# Mutating a minibinder against NADH-quinone oxidoreductase

How can a small protein cover a surface that is partly greasy and partly polar? This site mixes aromatic and aliphatic side chains with charged groups and exposed loop backbone. Burying nonpolar surface is generally favorable, but every polar group stripped of water needs a new partner.

The target is NADH-quinone oxidoreductase from a Candidatus Rokubacteria bacterium: MTAADARARIQERFGMNAIADGGLAVTLPRERWQEFGRFAREELGCRYFNWLSAVDWKDQGLEVLCRVENLDAALVLTMRTRLAAGETACPTLTALYRGADWMERECYDMFGVVFEGHPDLRRILLSEDWEGYPLRKDYAVDTPFAPYR

The starting binder has 67 residues, arranged mainly as an N-terminal loop and two helices: GFHFAFESEEDEEDMKESIEKMMRLKEKLEKQLKENPENEKQYKRIYPVLSFRLRIHEEIYSALSSQ

Structure prediction before any mutation:
Amino acid sequence: MTAADARARIQERFGMNAIADGGLAVTLPRERWQEFGRFAREELGCRYFNWLSAVDWKDQGLEVLCRVENLDAALVLTMRTRLAAGETACPTLTALYRGADWMERECYDMFGVVFEGHPDLRRILLSEDWEGYPLRKDYAVDTPFAPYR
Amino acid sequence: GFHFAFESEEDEEDMKESIEKMMRLKEKLEKQLKENPENEKQYKRIYPVLSFRLRIHEEIYSALSSQ
């Protein structure tokens, strides 16, 4: 399967234009995140989970990004979904990709994205009583991890 | 949108800000762990995650800023 074949299938099944960027990228409404993830895994052969993260676009909201690959076809696919301003919830991909478990917990810990359906969504890096999410725009970088004496 | 470019100069500046913040957080973590070597286990958990997220942001920035 070529990138052109994958792009054509995405357009046919989802009515969406995948954009070429050394691989493919597609922006999805949050409601289609899991459906597209299943399609990518099972129909595009993107069974390799590379990474999941987020970007804080300030007033425009958080964006969740996930990169998956069909290693046999050398196909790289980036899935993107922009959450509404003030919204933090995104469906989990853990039923589709085992690698999403750890990466979703890291993303929750750093950005405060709540992955609906994750089996054990809790902080993995910072203490449970830590206030805020360090990689959000509204987090003050000069907040010390520990007070000076 | 359906293109891989920054939608505005404000969006590009927001991404640069995020990258700079991640660099500063990484530097602060390094300093705190040097001053408190008993926290090495915590450092080994957080530092790679911060470094990896920084690399992801830099990759996104590069992709969106290419002309």
């Amino acid at each position: 399967m070529t990138a052109a074949d994958a792009r054509a299938r995405i357009q046919e099944r989802f009515g969406m234009n995948a954009i070429a960027d050394g691989g493919l990228a597609v922006t999805l409404p949050r409601e289609r995140w899991q459906e597209f993830g299943r399609f990518a895994r099972e129909e595009l052969g993107c069974r390799y989970f590379n990474w999941l993260s987020a970007v804080d676009w300030k007033d425009q909201g958080l964006e969740v990004l996930c990169r998956v690959e069909n290693l046999d076809a050398a196909l790289v696919l980036t899935m993107r979904t922009r959450l509404a301003a003030g919204e933090t919830a995104c469906p989990t991909l853990t039923a589709l990709y085992r690698g999403a478990d750890w990466m979703e917990r890291e993303c929750y810990d750093m950005f405060g994205v709540v992955f609906e359906g994750h089996p054990d969504l809790r902080r993995i890096l910072l203490s449970e009583d830590w206030e805020g999410y360090p990689l959000r725009k509204d987090y003050a970088v000069d907040t010390p991890f520990a007070p000076y004496r | 949108g359906f293109h891989f470019a920054f939608e505005s100069e404000e969006d590009e500046e927001d991404m640069k800000e995020s990258i700079e913040k991640m660099m500063r957080l990484k530097e602060k973590l390094e300093k705190q762990l040097k001053e408190n070597p008993e926290n090495e286990k915590q450092y080994k958990r957080i530092y790679p995650v911060l470094s990896f997220r920084l690399r992801i942001h830099e990759e996104i920035y590069s992709a969106l800023s290419s002309q």

All structures and outcomes here are computed predictions, with no experimental test behind them. Each trial mutates the baseline, meaning the best binder so far, and is judged against it.

## Trial 1: F4->R

Binder F4, in the N-terminal loop, rests against target I19, D21, A25 and R80. With F4->R, the predicted call is weakened binding relative to the baseline.

The arginine gives up that packing and sits close to target R80. Lost ring contacts and repulsion between positive charges probably both contribute, and the binder keeps F4.

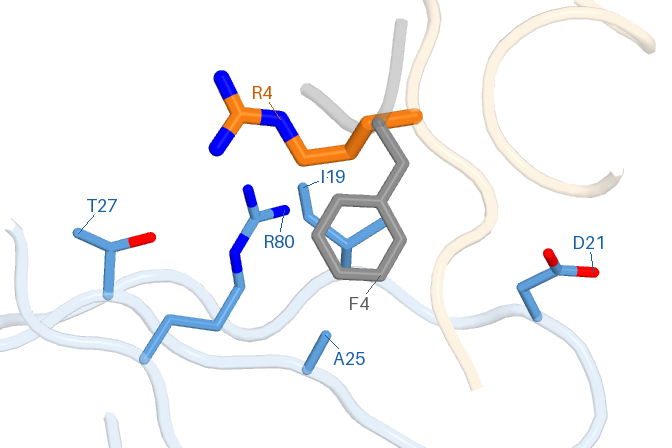
F4->R near target I19, D21, A25 and R80, with the old side chain in gray, the new one in orange and target residues in blue. Dashes in these pictures mark polar contacts in a single prediction; some don't hold up in repeat predictions, and the text doesn't count them.

## Trial 2: D14->T and I56->W

Binder D14, in helix 1, touches target K58 and makes a backbone hydrogen bond with target K137. Binder I56, in helix 2, lies on target W51 and S53. It seems from the prediction that this variant binds far less strongly than the baseline.

No reliable bound arrangement emerges, and the pair is dropped. The bulky tryptophan may crowd the target's strand, but this trial cannot separate the two mutations.

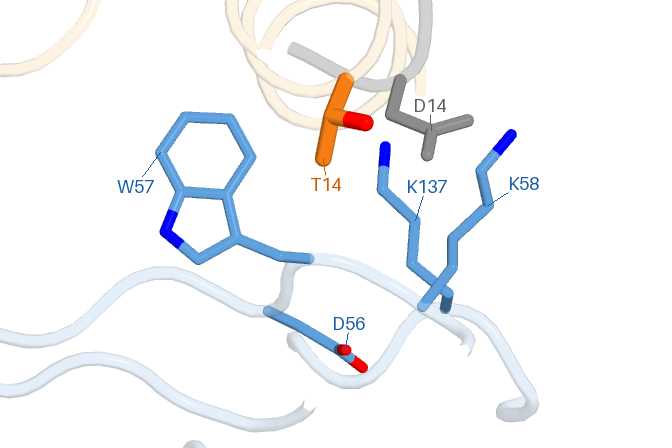
D14->T beside target W57, K58 and K137.

## Trial 3: E59->A

Binder E59, in helix 2, forms a salt bridge with target R67. The binder with E59->A is predicted to be a much weaker hit than the baseline.

Its placement on the target becomes uncertain. Alanine cannot pair with arginine, so the salt bridge plausibly helps position this end of the helix. The glutamate stays.

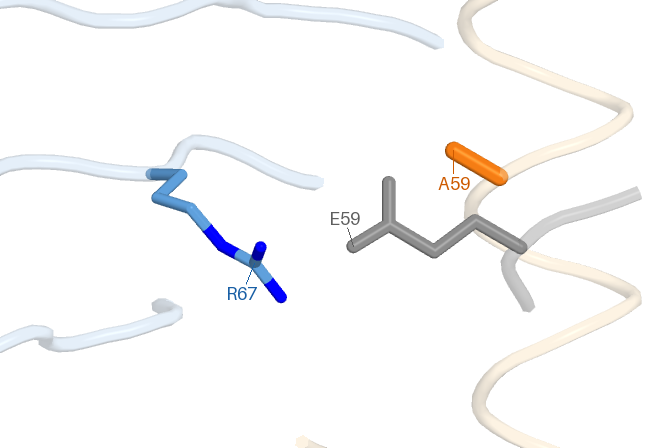
E59->A opposite target R67.

## Trial 4: D14->L

Binder D14, which meets target K58 and K137, now becomes leucine. The computed verdict is improved binding relative to the baseline.

Leucine keeps the backbone hydrogen bond and nestles against target W57, K58 and K137, while binder E17 gains a salt bridge to that same K137. A tryptophan ring and the hydrocarbon stems of lysines likely make a good nonpolar seat, despite the charges nearby. D14->L is carried forward.

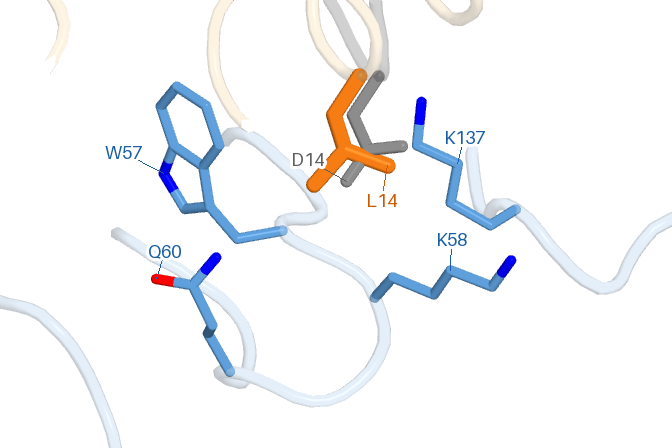
D14->L among target W57, K58, Q60 and K137.

## Trial 5: K21->Q

From helix 1, binder K21 hydrogen bonds to the backbone of target R136 and Y139, and leans on target Y139 and V141. The K21->Q variant appears, as modelled, to bind far less strongly than the baseline.

The complex is too uncertain to show new contacts. Glutamine can donate hydrogen bonds, but it is shorter and neutral, so lysine's reach and charge may be what suit this loop's carbonyls. Lysine is retained.

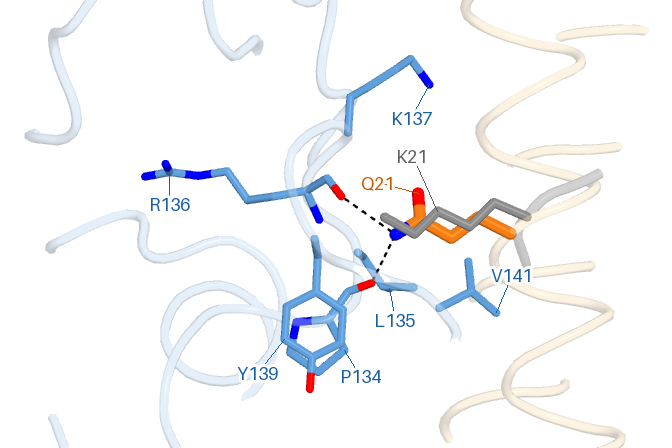
K21->Q at the target loop containing R136, Y139 and V141.

## Trial 6: H3->A

Binder H3, in the N-terminal loop, only grazes target I19. With H3->A, the binder is expected to be a hit comparable to the baseline.

Alanine makes no persistent contact, and there was apparently little to lose. The baseline stands.

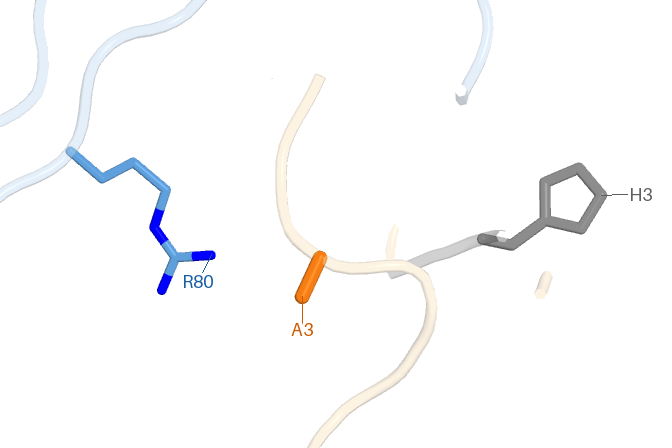
H3->A with target R80, the old binder superimposed on the new pose.

## Trial 7: D11->S and F52->G

Binder D11, in helix 1, touches target W57 and hydrogen bonds to target Q60. Binder F52, in helix 2, covers target W51 and M103. For this pair, the predicted call is greatly weakened binding relative to the baseline.

The binder has no trustworthy docked position, and neither mutation is kept. Glycine removes a ring and tends to destabilize helices, while serine may lose the hydrogen bond. Either could be responsible.

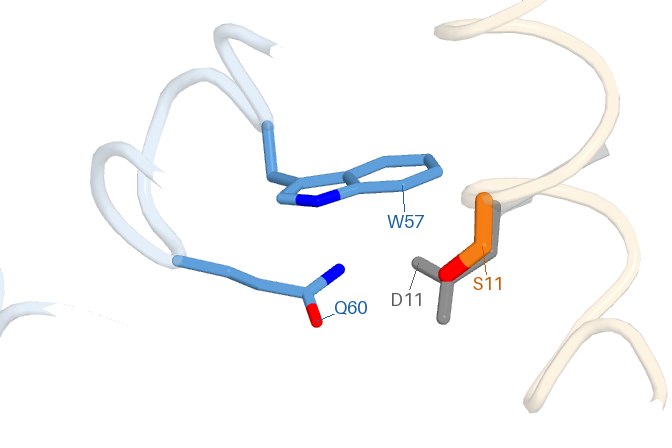
D11->S next to target W57 and Q60.

## Trial 8: K28->R

Binder K28, in helix 1, hydrogen bonds to the backbone of target V141, D142 and T143. It seems that the K28->R variant binds about as strongly as the baseline in the prediction.

Arginine keeps the bonds to target V141 and T143, still rests on target D142 without bonding to it, and reaches target F145. One long cationic donor apparently substitutes for another. With no clear gain, lysine stays.

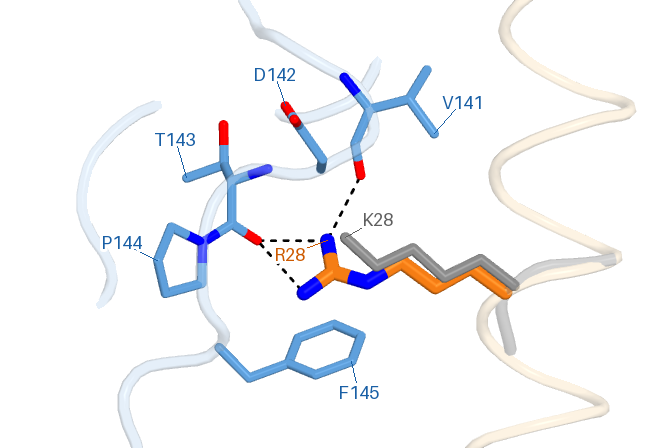
K28->R along target V141, D142, T143 and F145.

## Trial 9: V49->A

Binder V49, in helix 2, sits against target E106 and L125. The binder with V49->A is computed to be a stronger hit than the baseline.

Alanine retains contact with target L125 and withdraws from target E106. A smaller side chain may relieve crowding of that carboxylate, and alanine also favors helices more than branched valine does. The contacts alone do not settle the cause. V49->A joins the baseline.

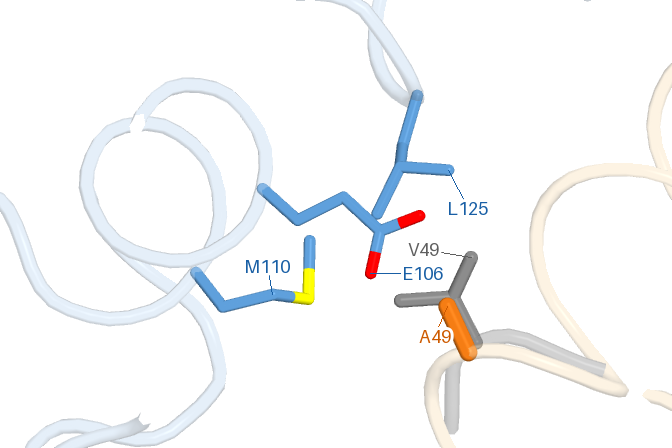
V49->A near target E106, M110 and L125.

## Trial 10: F2->V

In the current baseline, binder F2 lies against A20 in a target loop. For F2->V, predicted binding is essentially unchanged.

Valine merely brushes target I19 and A20, suggesting that the ring at this loop tip contributes little. The mutation is not adopted.

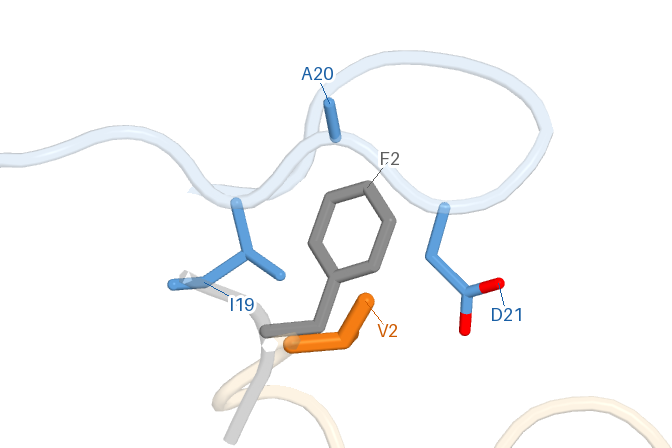
F2->V beside target I19, A20 and D21.

## Trial 11: K21->L

Binder K21 donates hydrogen bonds to the backbone of target R136 and Y139 and contacts target V141. The K21->L variant looks, by prediction, to bind far less strongly than the baseline.

Leucine only skims target R136 and K137, and binder E17 loses its salt bridge. New contacts from binder F2 and H3 do not compensate. A hydrocarbon side chain cannot satisfy backbone carbonyls, which likely explains the loss, and lysine remains.

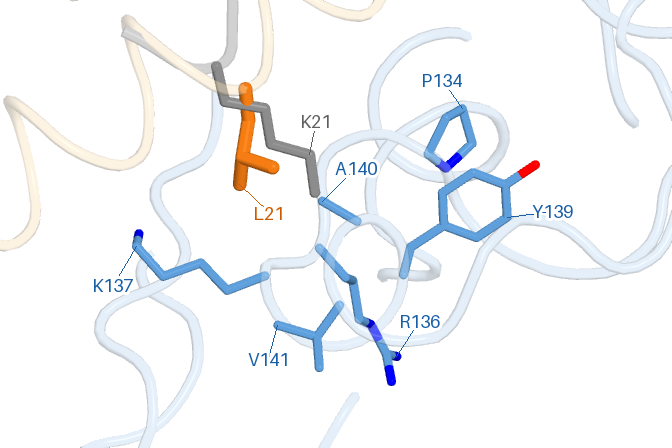
K21->L with target R136, K137, Y139 and V141.

## Trial 12: I56->W

Binder I56, seated on target W51 and S53, is now mutated alone. The binder with I56->W is a far weaker predicted hit than the baseline.

No dependable complex results, probably because tryptophan is too large for the space between helix and strand. This mutation could therefore account for trial 2, leaving the effect of D14->T unknown. Isoleucine is kept.

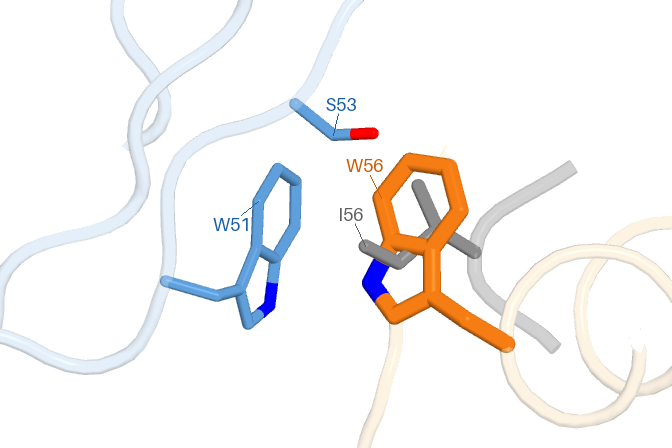
I56->W facing target W51 and S53.

## Trial 13: F52->R and Q67->N

Binder F52 contacts target W51 and M103, whereas binder Q67, at the C-terminus, has no lasting partner. The computed call for the pair is improved binding relative to the baseline.

Binder R52 lies along target W102 and forms a salt bridge with target E106, while binder N67 remains unengaged. Helix 2 also changes its other contacts: binder E59 and I60 pick up target W51, and binder I46 reaches target F145. In exchange, binder R45 loses its bond to the target I124 backbone, and binder L50 leaves target L135.

The new charge pair is a plausible explanation, although neither mutation is tested alone. Both are carried forward.

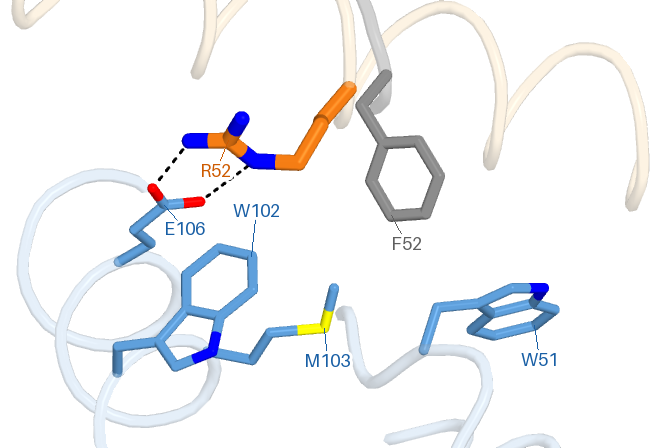
F52->R among target W51, W102, M103 and E106.

## Trial 14: Q42->R and R53->M

Both positions lie in helix 2. Binder Q42 touches target P147. Binder R53 hydrogen bonds to target S53 and the target L52 backbone, pairs with target E106 and rests on target L135. It seems from the modelling that this variant binds less strongly than the baseline.

Binder R42 hardly reaches target Y148. Methionine meets target E106 and M110 but replaces none of the polar bonds, and binder E17 loses its salt bridge. Dismantling the arginine's network is a likely cost, though the mutations are not separated. Both are discarded.

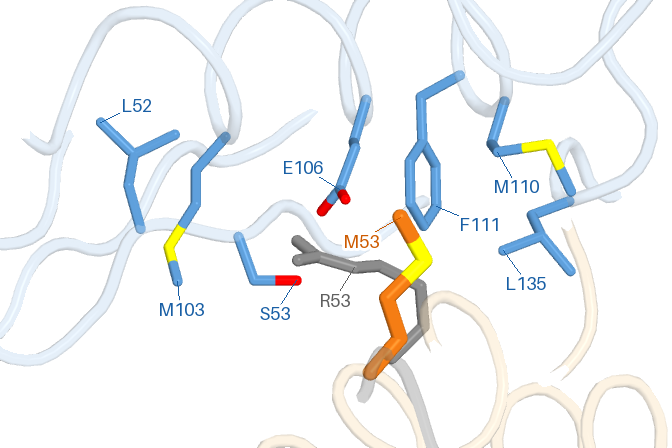
R53->M surrounded by target L52, S53, E106, M110 and L135.

## Trial 15: A5->R and H57->Y

Binder A5, in the N-terminal loop, has no stable contact, while binder H57, in helix 2, sits on target V55 and F111. The binder with both mutations is expected to be a weaker hit than the baseline.

The arginine finds no partner. Tyrosine keeps histidine's contacts and adds a hydrogen bond to the target A54 backbone, but binder Q42 leaves target P147 and binder R53 leaves target L135. The larger ring may nudge the helix, though an effect of A5->R cannot be excluded. Neither is kept.

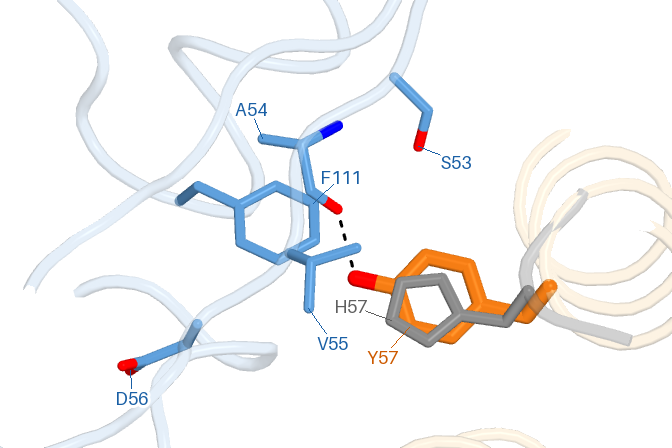
H57->Y near target A54, V55 and F111.

## Trial 16: K21->H

Binder K21 now hydrogen bonds to the backbone of target P134, R136 and Y139 and touches target V141. For K21->H, the predicted verdict is weakened binding relative to the baseline.

Histidine keeps only the bond to target P134 and settles against target L135 and Y139. Binder E17 again loses its salt bridge. Like glutamine and leucine, histidine lacks the reach and dependable charge that this loop seems to prefer, so lysine stays.

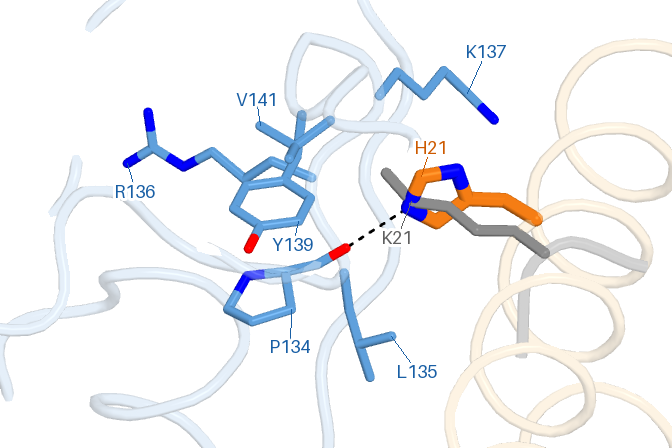
K21->H beside target P134, L135, R136 and Y139.

## Trial 17: R45->V and I60->N

In helix 2, binder R45 leans on target L125, and binder I60 covers target W51 and L65. This variant appears in the prediction to bind far less strongly than the baseline.

Its position on the target is unresolved. Asparagine would put a polar amide on a nonpolar patch, and valine may weaken the helix, but their shares are unknown. The pair is dropped.

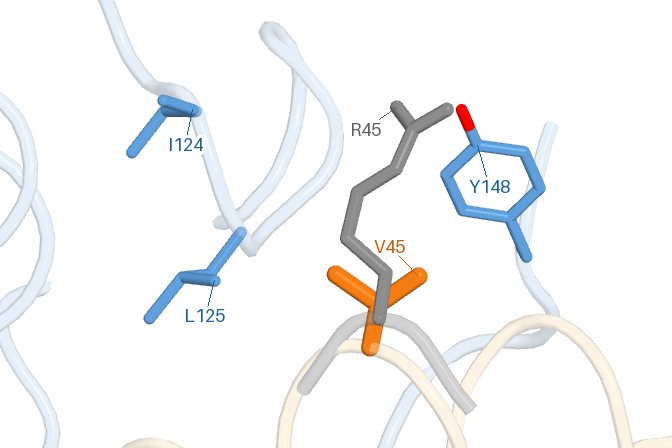
R45->V with target I124, L125 and Y148.

## The design with D14->L, V49->A, F52->R and Q67->N

The best design carries these four mutations, and its predicted binding is far better than that of the starting binder, with a confidently modelled interface.

Its sequence is: GFHFAFESEEDEELMKESIEKMMRLKEKLEKQLKENPENEKQYKRIYPALSRRLRIHEEIYSALSSN

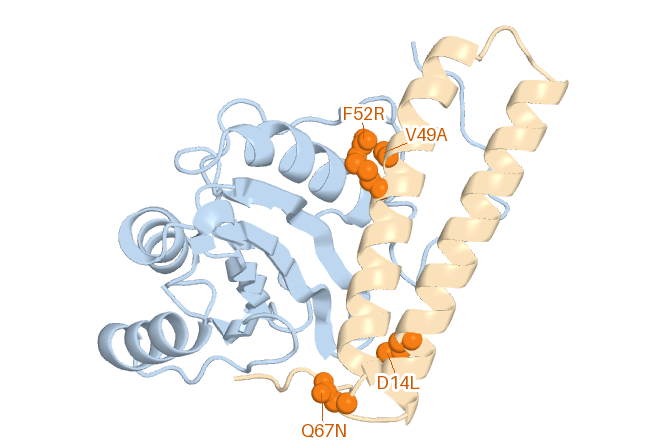
The whole final complex, with the target in pale blue, the binder in pale orange and the side chains that differ from the start as orange spheres.

## What this target wants from a binder

Along helix 1, the predictions favor lysine at binder position 21, where it reaches the backbone of target P134, R136 and Y139. They favor leucine over aspartate at position 14, against target W57 and its neighboring lysines, and accept either lysine or arginine at 28. In the binder's N-terminal loop, phenylalanine is preferred to arginine at 4, while positions 2 and 3 tolerate the smaller residues tried.

Along helix 2, they favor a small side chain at binder position 49, a moderate aliphatic one at 56, and glutamate at 59 to pair with target R67. Paired mutations suggest, less directly, arginines at 52 and 53 around target E106, histidine at 57, and a nonpolar residue at 60 over target W51 and L65.

The predictions argue against placing a positive charge beside target R80, forcing a large ring against target W51 and S53, or putting shorter, neutral side chains at binder positions 21 and 59.